# A minibinder against 2-oxoacid oxidoreductase (ferredoxin)

The target was a protein annotated as 2-oxoacid oxidoreductase (ferredoxin), possibly a single domain of it.

Target sequence: MDIEFLKKKAEIVRKHIIRTIKKAGSGHLGGSLSLVEILVTLYFSKMRHDPSNPLWKGRDHLILSKGHAAPALYAVLAEAGYIPLDLLDKLRELGSPLQGHPELTVSGIEMVSGSLGQGLSIGIGMALGMRLKNINSRIYVILGDGELNEGQIWEACMTASKYRLDNLTAIVDRNGLQQEGFTEEIKPLEPLDKKWEAFGWKVFEIDGHDFEQIVWALTEVENVWGKPTVIIANTTKGKGLPEAEGNNLYHSKVPLA

Starting binder, 83 residues: MEYKLGKNITLVEGDDPEELMEYIKENFPDISEEELDEIYEEIEENKDAEGPYVFVAFNLKGKNIKFFVFRIEDTLFLLAIVI

Predicted structure:
Amino acid sequence: MDIEFLKKKAEIVRKHIIRTIKKAGSGHLGGSLSLVEILVTLYFSKMRHDPSNPLWKGRDHLILSKGHAAPALYAVLAEAGYIPLDLLDKLRELGSPLQGHPELTVSGIEMVSGSLGQGLSIGIGMALGMRLKNINSRIYVILGDGELNEGQIWEACMTASKYRLDNLTAIVDRNGLQQEGFTEEIKPLEPLDKKWEAFGWKVFEIDGHDFEQIVWALTEVENVWGKPTVIIANTTKGKGLPEAEGNNLYHSKVPLA
Amino acid sequence: MEYKLGKNITLVEGDDPEELMEYIKENFPDISEEELDEIYEEIEENKDAEGPYVFVAFNLKGKNIKFFVFRIEDTLFLLAIVI
Repeated sequence: MDIEFLKKKAEIVRKHIIRTIKKAGSGHLGGSLSLVEILVTLYFSKMRHDPSNPLWKGRDHLILSKGHAAPALYAVLAEAGYIPLDLLDKLRELGSPLQGHPELTVSGIEMVSGSLGQGLSIGIGMALGMRLKNINSRIYVILGDGELNEGQIWEACMTASKYRLDNLTAIVDRNGLQQEGFTEEIKPLEPLDKKWEAFGWKVFEIDGHDFEQIVWALTEVENVWGKPTVIIANTTKGKGLPEAEGNNLYHSKVPLA
Repeated sequence: MEYKLGKNITLVEGDDPEELMEYIKENFPDISEEELDEIYEEIEENKDAEGPYVFVAFNLKGKNIKFFVFRIEDTLFLLAIVI
């Protein structure tokens, strides 16, 4: 898959996200925009999946643990063909399947997010289940850096390492901001790479907006045996919309006209 | 079959919804019969869906309990999480 194709998809997906949140009058714009390059690479380059057969048993699986970024997932699923593009205009409407967090009624969505910190545990259960059934599928779990304050995440890290789940990859959207302010001022996470290493994971650290680095890391995780993998993706909240980049006020704020 | 994934996390393998309900009844005795019926109906309604999903989330003695059920081929898995 060439990088220019991915860049074009990212431009389209970014526009979908902005339009969707603007139409709804609410949504987590910054956290959604930080994920665009990661999601585009997963759905258009690395993951095995088929929108015309969304329950294909050979598929790889994505769990969006930072559920407030659901508009990014909806936009990439629509662009991939899982849901109609015009459905994006119904975000948060009464009776719409597209709500502020992912729901299982939406084609291509495999996890309902309820509380911070649970997505990795779900990914572990799925990765172990795939191994028990001898199915060669990969499980990708996207985590917000703010949700790494939940103790359940670190218990899950030990479990994934204990079971040597090399079909499991966590991707940390490391943007340094959460709703309460800068992550390092609320509950410091650094040195994050050393924490994951200490729990027995293989760590990759990349620029989360650089397609070459994303493709490289997602390729390299396939060469790691006997360990789960984590990609620490350094991102900019609000990427691609200058007034929102790095601005905590746009965590859930919608652009004016 | 039961796989302990941590103090508060258990994966349970079953052939059908009834086996999962037996596990729930045995390991969560404070859940009411009405709640058990609702859990069973959710599992039955969603048993053919592949992938992780949340059937039930509730508070029991100050702990948040969630049951995620998913199917891989002909096997149901229950992931029980207590927070």

The site centered on a target helix running from Q118 to K133, where two glycines, G125 and G129, lay among nonpolar side chains. A second helix supplied Q152, E155, T159 and Y163, and target loops added K57, R59, L104, E110 and V112. The binder faced this surface with five strands and their connecting loops.

All structures and binding effects here were computed, and none of the binders was made or assayed. Each variant was built on, and compared with, the best design so far, called the parent sequence.

## The first strand and the central helix

The first variant was L5F/E50L/G51S. Binder L5 had rested against target T159 and Y163, with a backbone hydrogen bond to T159, while loop residues E50 and G51 only grazed target L55 and R59. Following these mutations, the binder was predicted to bind about as tightly as before, and the parent sequence stayed. F5 reached target I124 and L128 but lost the backbone bond, L50 met target L55, and S51 hydrogen-bonded to target E110. Gains and losses may have cancelled.

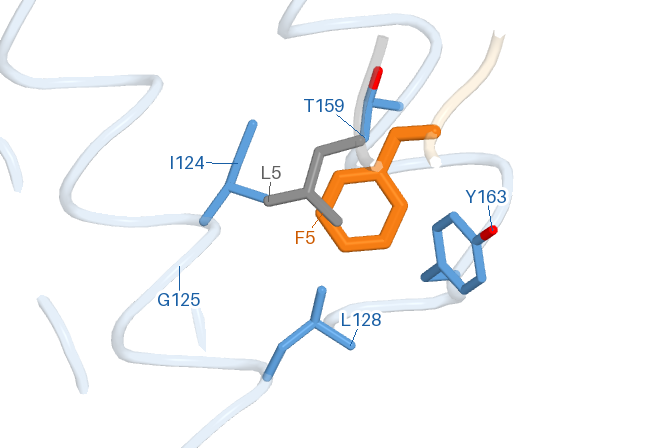
L5F beside target I124, L128, T159 and Y163, with the old side chain gray, the new one orange and target residues blue. Here and below, any dashes link polar atoms that lie close in one sampled model; a bond that most other predictions lack is treated as absent in the text.

In I9E/I72H/E73D/I83V, binder I72 on strand 4 had covered target G129, M130 and K133, and E73 had formed a salt bridge with target K57. Binder I9 and I83 had made only glancing contacts. The predicted change in binding was a decrease. H72 hydrogen-bonded to the backbone of target M126 and E9 to target S121, but the salt bridges to target K57 and K133 disappeared. A polar ring may have suited the nonpolar patch poorly, although no mutation was isolated.

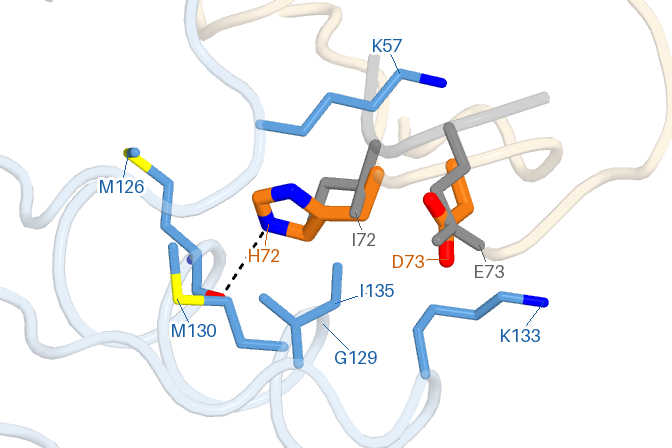
I72H and E73D with target K57, M126, G129, M130, K133 and I135.

F70M/I72R/F77Y/L79V altered strands 4 and 5. Along with I72, binder F70 had lain over target G125 and M126, F77 over G129 and K133, and L79 against I122. The predicted outcome was a large loss of affinity. The variant could not be placed reliably on the target, so its contacts were unknown. Glycines leave a helix surface open to large nonpolar side chains, and reshaping that cover while adding a charge plausibly spoiled the fit.

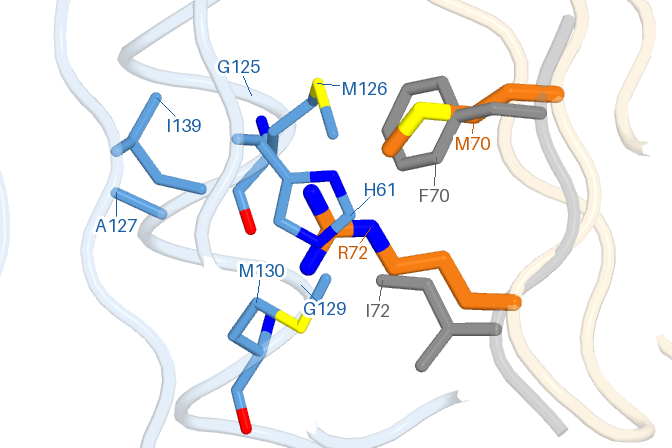
I72R and F70M, laid onto the parent pose, near target G125, M126, G129 and M130.

In Y3R/I9P/L79V, binder Y3 had leaned on target L132, I9 had brushed target S121, Q152 and E155, and L79 had met target I122. Relative to the parent sequence, the mutations weakened the modelled association. The binder shifted, bringing P9 and V79 against target L132, leaving R3 without a steady partner and breaking strand 1's backbone bonds to target T159 and Y163. Proline lacks an amide hydrogen and may have disturbed strand 2.

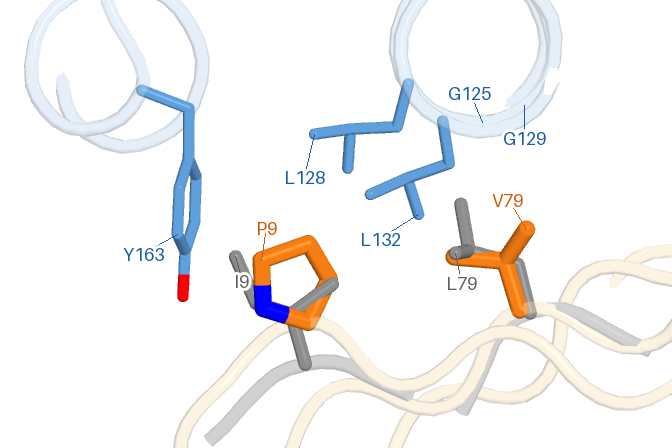
I9P and L79V, with the old binder laid onto the new pose, near target L128, L132 and Y163.

K4Y/K7Y/F68L/F77L replaced two binder lysines whose backbones had bonded to target Y163 and E155, and two rings on the central helix, F68 at target I122 and F77 at G129 and K133. With these mutations, the binder was expected to bind less tightly. Both backbone bonds vanished, although Y7 found target M158. L68 still reached target I122, but L77 only skimmed the helix, suggesting that leucine covered it less well than a flat ring.

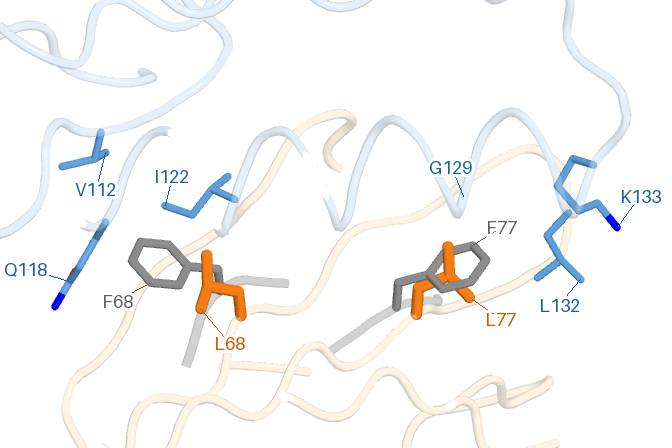
F68L and F77L with target V112, I122, G129, L132 and K133.

## The rim and the region around target Q118

G6D/E50A/I83V changed three marginal binder contacts: G6 near target E155 and T159, E50 near target L55, and I83 near target Q118 and Q152. Essentially no change in binding was predicted, and the starting design remained the parent sequence. D6 hydrogen-bonded to target T159 while binder L5 let go of it, perhaps an even exchange.

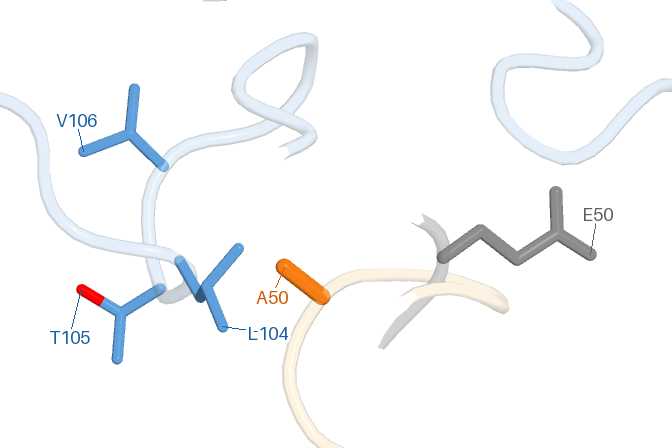
E50A, with the old binder laid onto the new pose, near target L104, T105 and V106.

In K47P/T75S/I83Q, binder loop residue K47 had lacked a steady partner, T75 on strand 5 had hydrogen-bonded to target K133, and the terminal I83 had grazed target Q118 and Q152. The predicted outcome was a gain of affinity, and the variant became the parent sequence. Q83 hydrogen-bonded to target Q118, S75 preserved the bond to K133, and P47 made no lasting contact, although nearby binder E50 settled against target K57. An amide probably suited the polar end of the helix, but the three mutations were not separated.

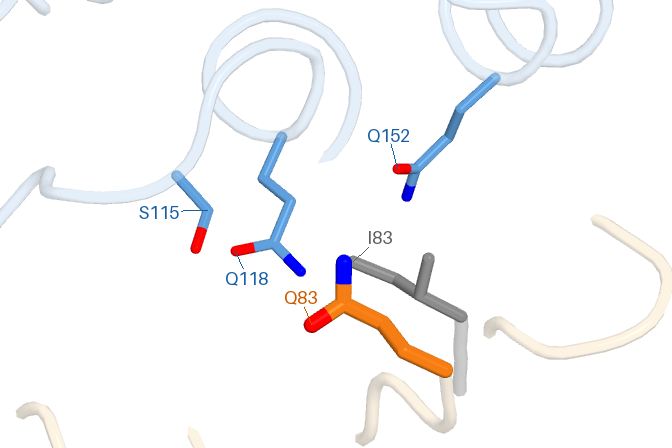
I83Q with target S115, Q118 and Q152.

F68Y added a hydroxyl to the strand 4 ring that had rested on target I122. Relative to the parent sequence, this single mutation strengthened the computed association and was carried forward. Y68 kept the contact with I122. Elsewhere, binder E73 regained its salt bridge to target K57, and L5 left target Y163. These contacts did not clearly explain the gain.

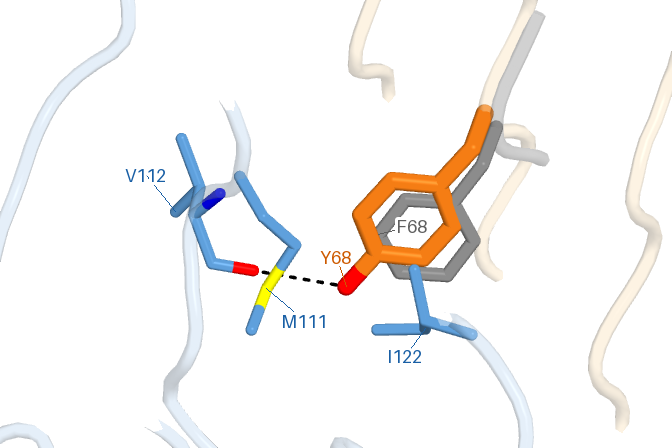
F68Y with target M111, V112 and I122.

In K7I/E13H/K66R, the backbone of binder K7 had bonded to target E155, E13 had brushed target L132 and K133, and K66 on strand 4 had hydrogen-bonded to target S115 and Q118. Following these mutations, the binder was predicted to bind far less tightly. I7 kept the backbone bond and H13 had no steady partner. R66 held only S115, while binder Y68 took up a bond to Q118. Such modest changes left the size of the loss unexplained.

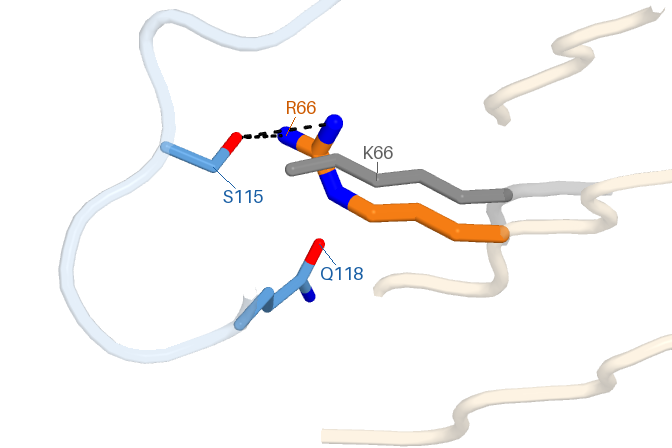
K66R with target S115 and Q118.

## Across the face of the sheet

In P52V/V54F/S75Q/L79Y, binder P52 had nestled against target E110 and M126, V54 had grazed target L104, S75 had bonded to target K133, and L79 had met target I122. The predicted change in binding was a large decrease. V52 moved to target L104 and M111, F54 added no contact, and Q75 lost the hydrogen bond. Y79 bonded to the central helix backbone, but binder L5 and L11 lost packing against target T159 and L128. The larger ring may have displaced the sheet.

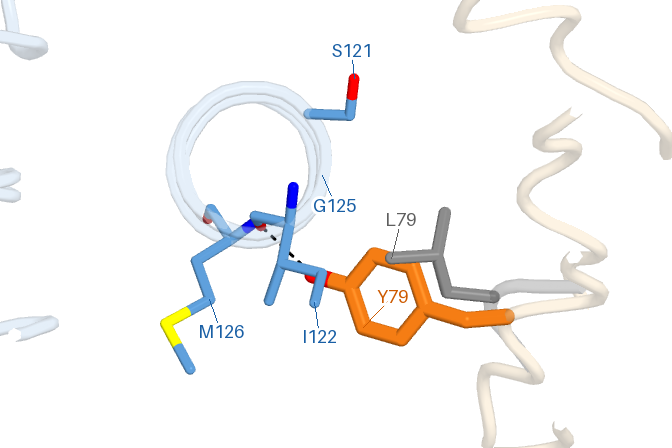
L79Y with target S121, I122, G125 and M126.

In E50Q/F55A/L76Y, binder E50 had touched target K57 and made a backbone bond to target R59. Binder F55 on strand 3 had covered target V112, and L76 had lacked a steady contact. The predicted outcome was a loss of affinity. Q50 hydrogen-bonded to target L55 and R59, while neither A55 nor Y76 engaged the target. Removing the ring from V112 was a plausible cause, though Y76 might also have disturbed the binder's fold.

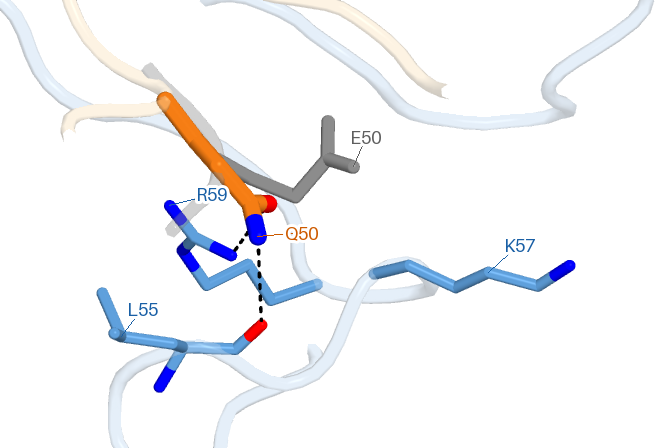
E50Q, with the old binder laid onto the new pose, near target L55, K57 and R59.

G6H/F70Q/I72M/F77M changed binder G6, loosely beside target E155 and T159, and three side chains that had covered the central helix from G125 to K133. Relative to the parent sequence, it greatly weakened the modelled association. H6 gained hydrogen bonds to target S121 and T159, but Q70 and M77 scarcely reached the target, and M72 retained only K133. Flexible or polar side chains seemed poor substitutes for rings and a branched chain over the glycines.

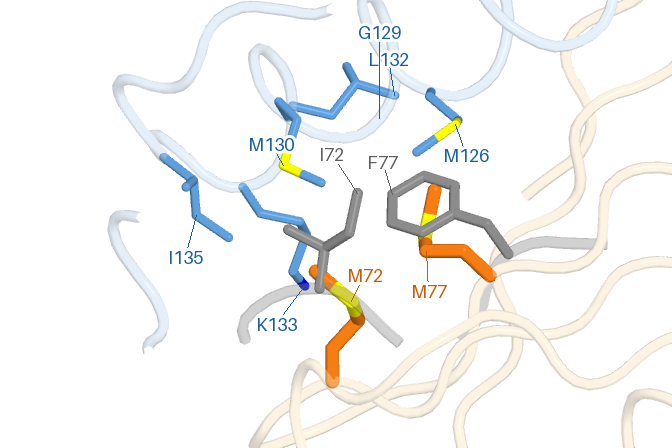
I72M and F77M with target M126, G129, M130, L132 and K133.

In I9Y/D74H/L79I, binder I9 had lain against target S121 and Q152, D74 had formed a salt bridge with target K133, and L79 had touched target I122. After these mutations, the binder was expected to bind much less tightly. Y9 kept only S121, and I79 still met I122. H74 made no steady contact, and binder S75 lost its packing against K133. Removing the loop's charge may have mattered, even though binder E13 formed another salt bridge to that lysine.

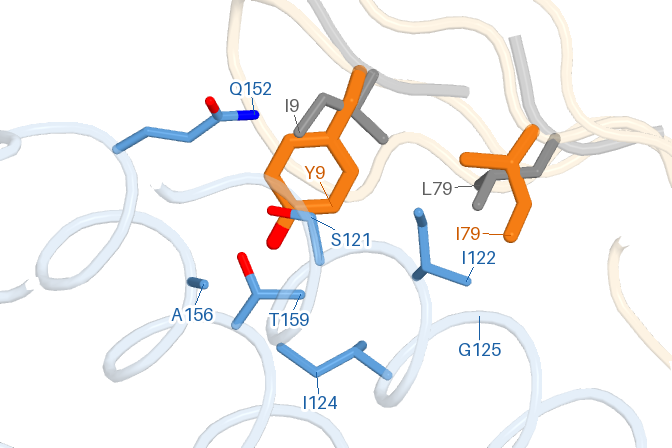
I9Y and L79I with target S121, I122, G125 and Q152.

## The edge strand and the flanking loops

In K4R/L5I/E50D/I81V, binder K4 had grazed target Y163, L5 had held target T159, E50 had engaged target K57 and R59, and I81 had brushed target Q118, I122 and Q152. The computed change in binding was a decrease. I5 kept its backbone bond but turned toward target S121 and I124, D50 lost the bond to R59, and R4 and V81 stayed marginal. Binder P52 changed partners and F55 left target V112, suggesting a less favorable seating of that loop and strand.

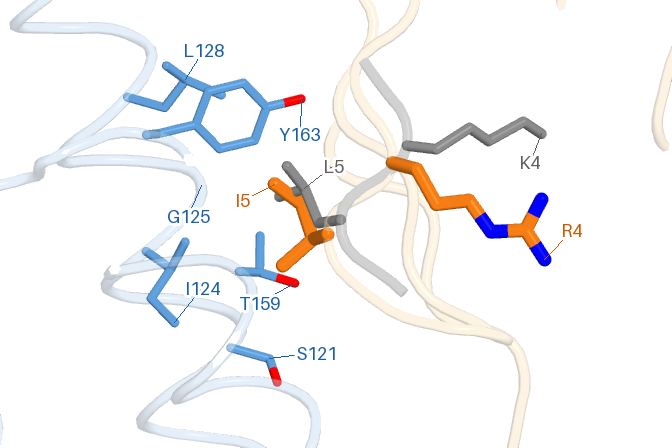
L5I and K4R with target S121, I124, T159 and Y163.

In E50Q/Y53V/A57S/E73D, binder E50 had engaged target K57 and R59, and E73 had paired with K57 while touching target K133 and I135. On binder strand 3, Y53 had skimmed target L104 and A57 had made no steady contact. The predicted outcome was a gain of affinity, and the mutations were kept. Q50 preserved the old contacts, D73 held the salt bridge, and V53 and S57 had no lasting partners. Binder P52 gained target L104, and F77 gained target L132, hinting at a subtle reseating. E50Q and E73D had each appeared in a variant predicted to bind more weakly, so their companions probably mattered.

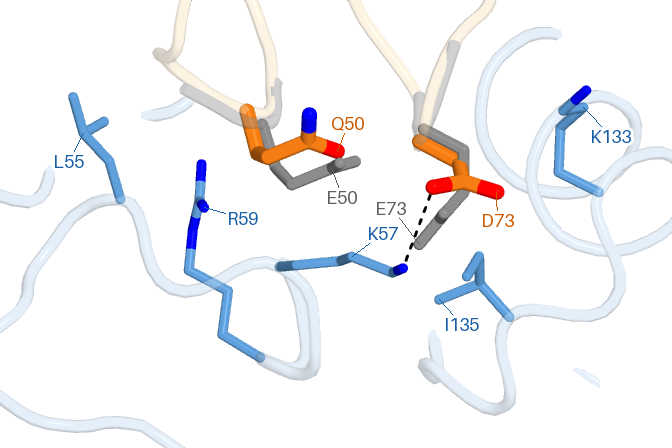
E73D and E50Q with target L55, K57, R59, K133 and I135.

## The interface as a whole

This last variant was the best overall. It carried K47P/E50Q/Y53V/A57S/F68Y/E73D/T75S/I83Q and was predicted to bind far better than the starting design, with a confidently modelled interface.

Final sequence: MEYKLGKNITLVEGDDPEELMEYIKENFPDISEEELDEIYEEIEENPDAQGPVVFVSFNLKGKNIKFYVFRIDDSLFLLAIVQ

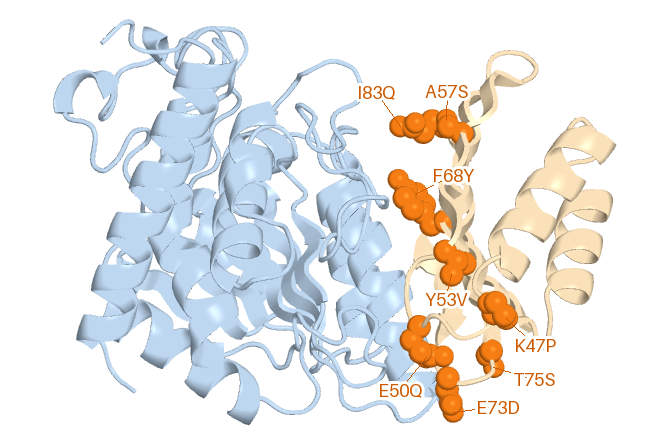
The final complex, with the target pale blue, the binder pale orange and side chains that differ from the start as orange spheres.

The predictions favored a nonpolar cover for the target's central helix: aromatic rings at binder positions 70 and 77, and aliphatic chains at L11, I72 and L79. Beside these, binder P52 and F55 met the target's loops. Tyrosine at binder position 68 was the only improvement traced to a single mutation.

Around that core, the favored design held target K133 with binder D74 and S75, target K57 with an acid at position 73, and target Q118 with an amide at position 83. Backbone hydrogen bonds from binder L5, K7 and Q50 secured the edges.

The predictions argued against polar or flexible replacements over the target's glycines, proline in binder strand 2, tyrosine at position 79, and removal of the F55 ring or the D74 charge, although each was seen only alongside other mutations. New hydrogen bonds did not rescue predicted binding in variants that gave up the central packing.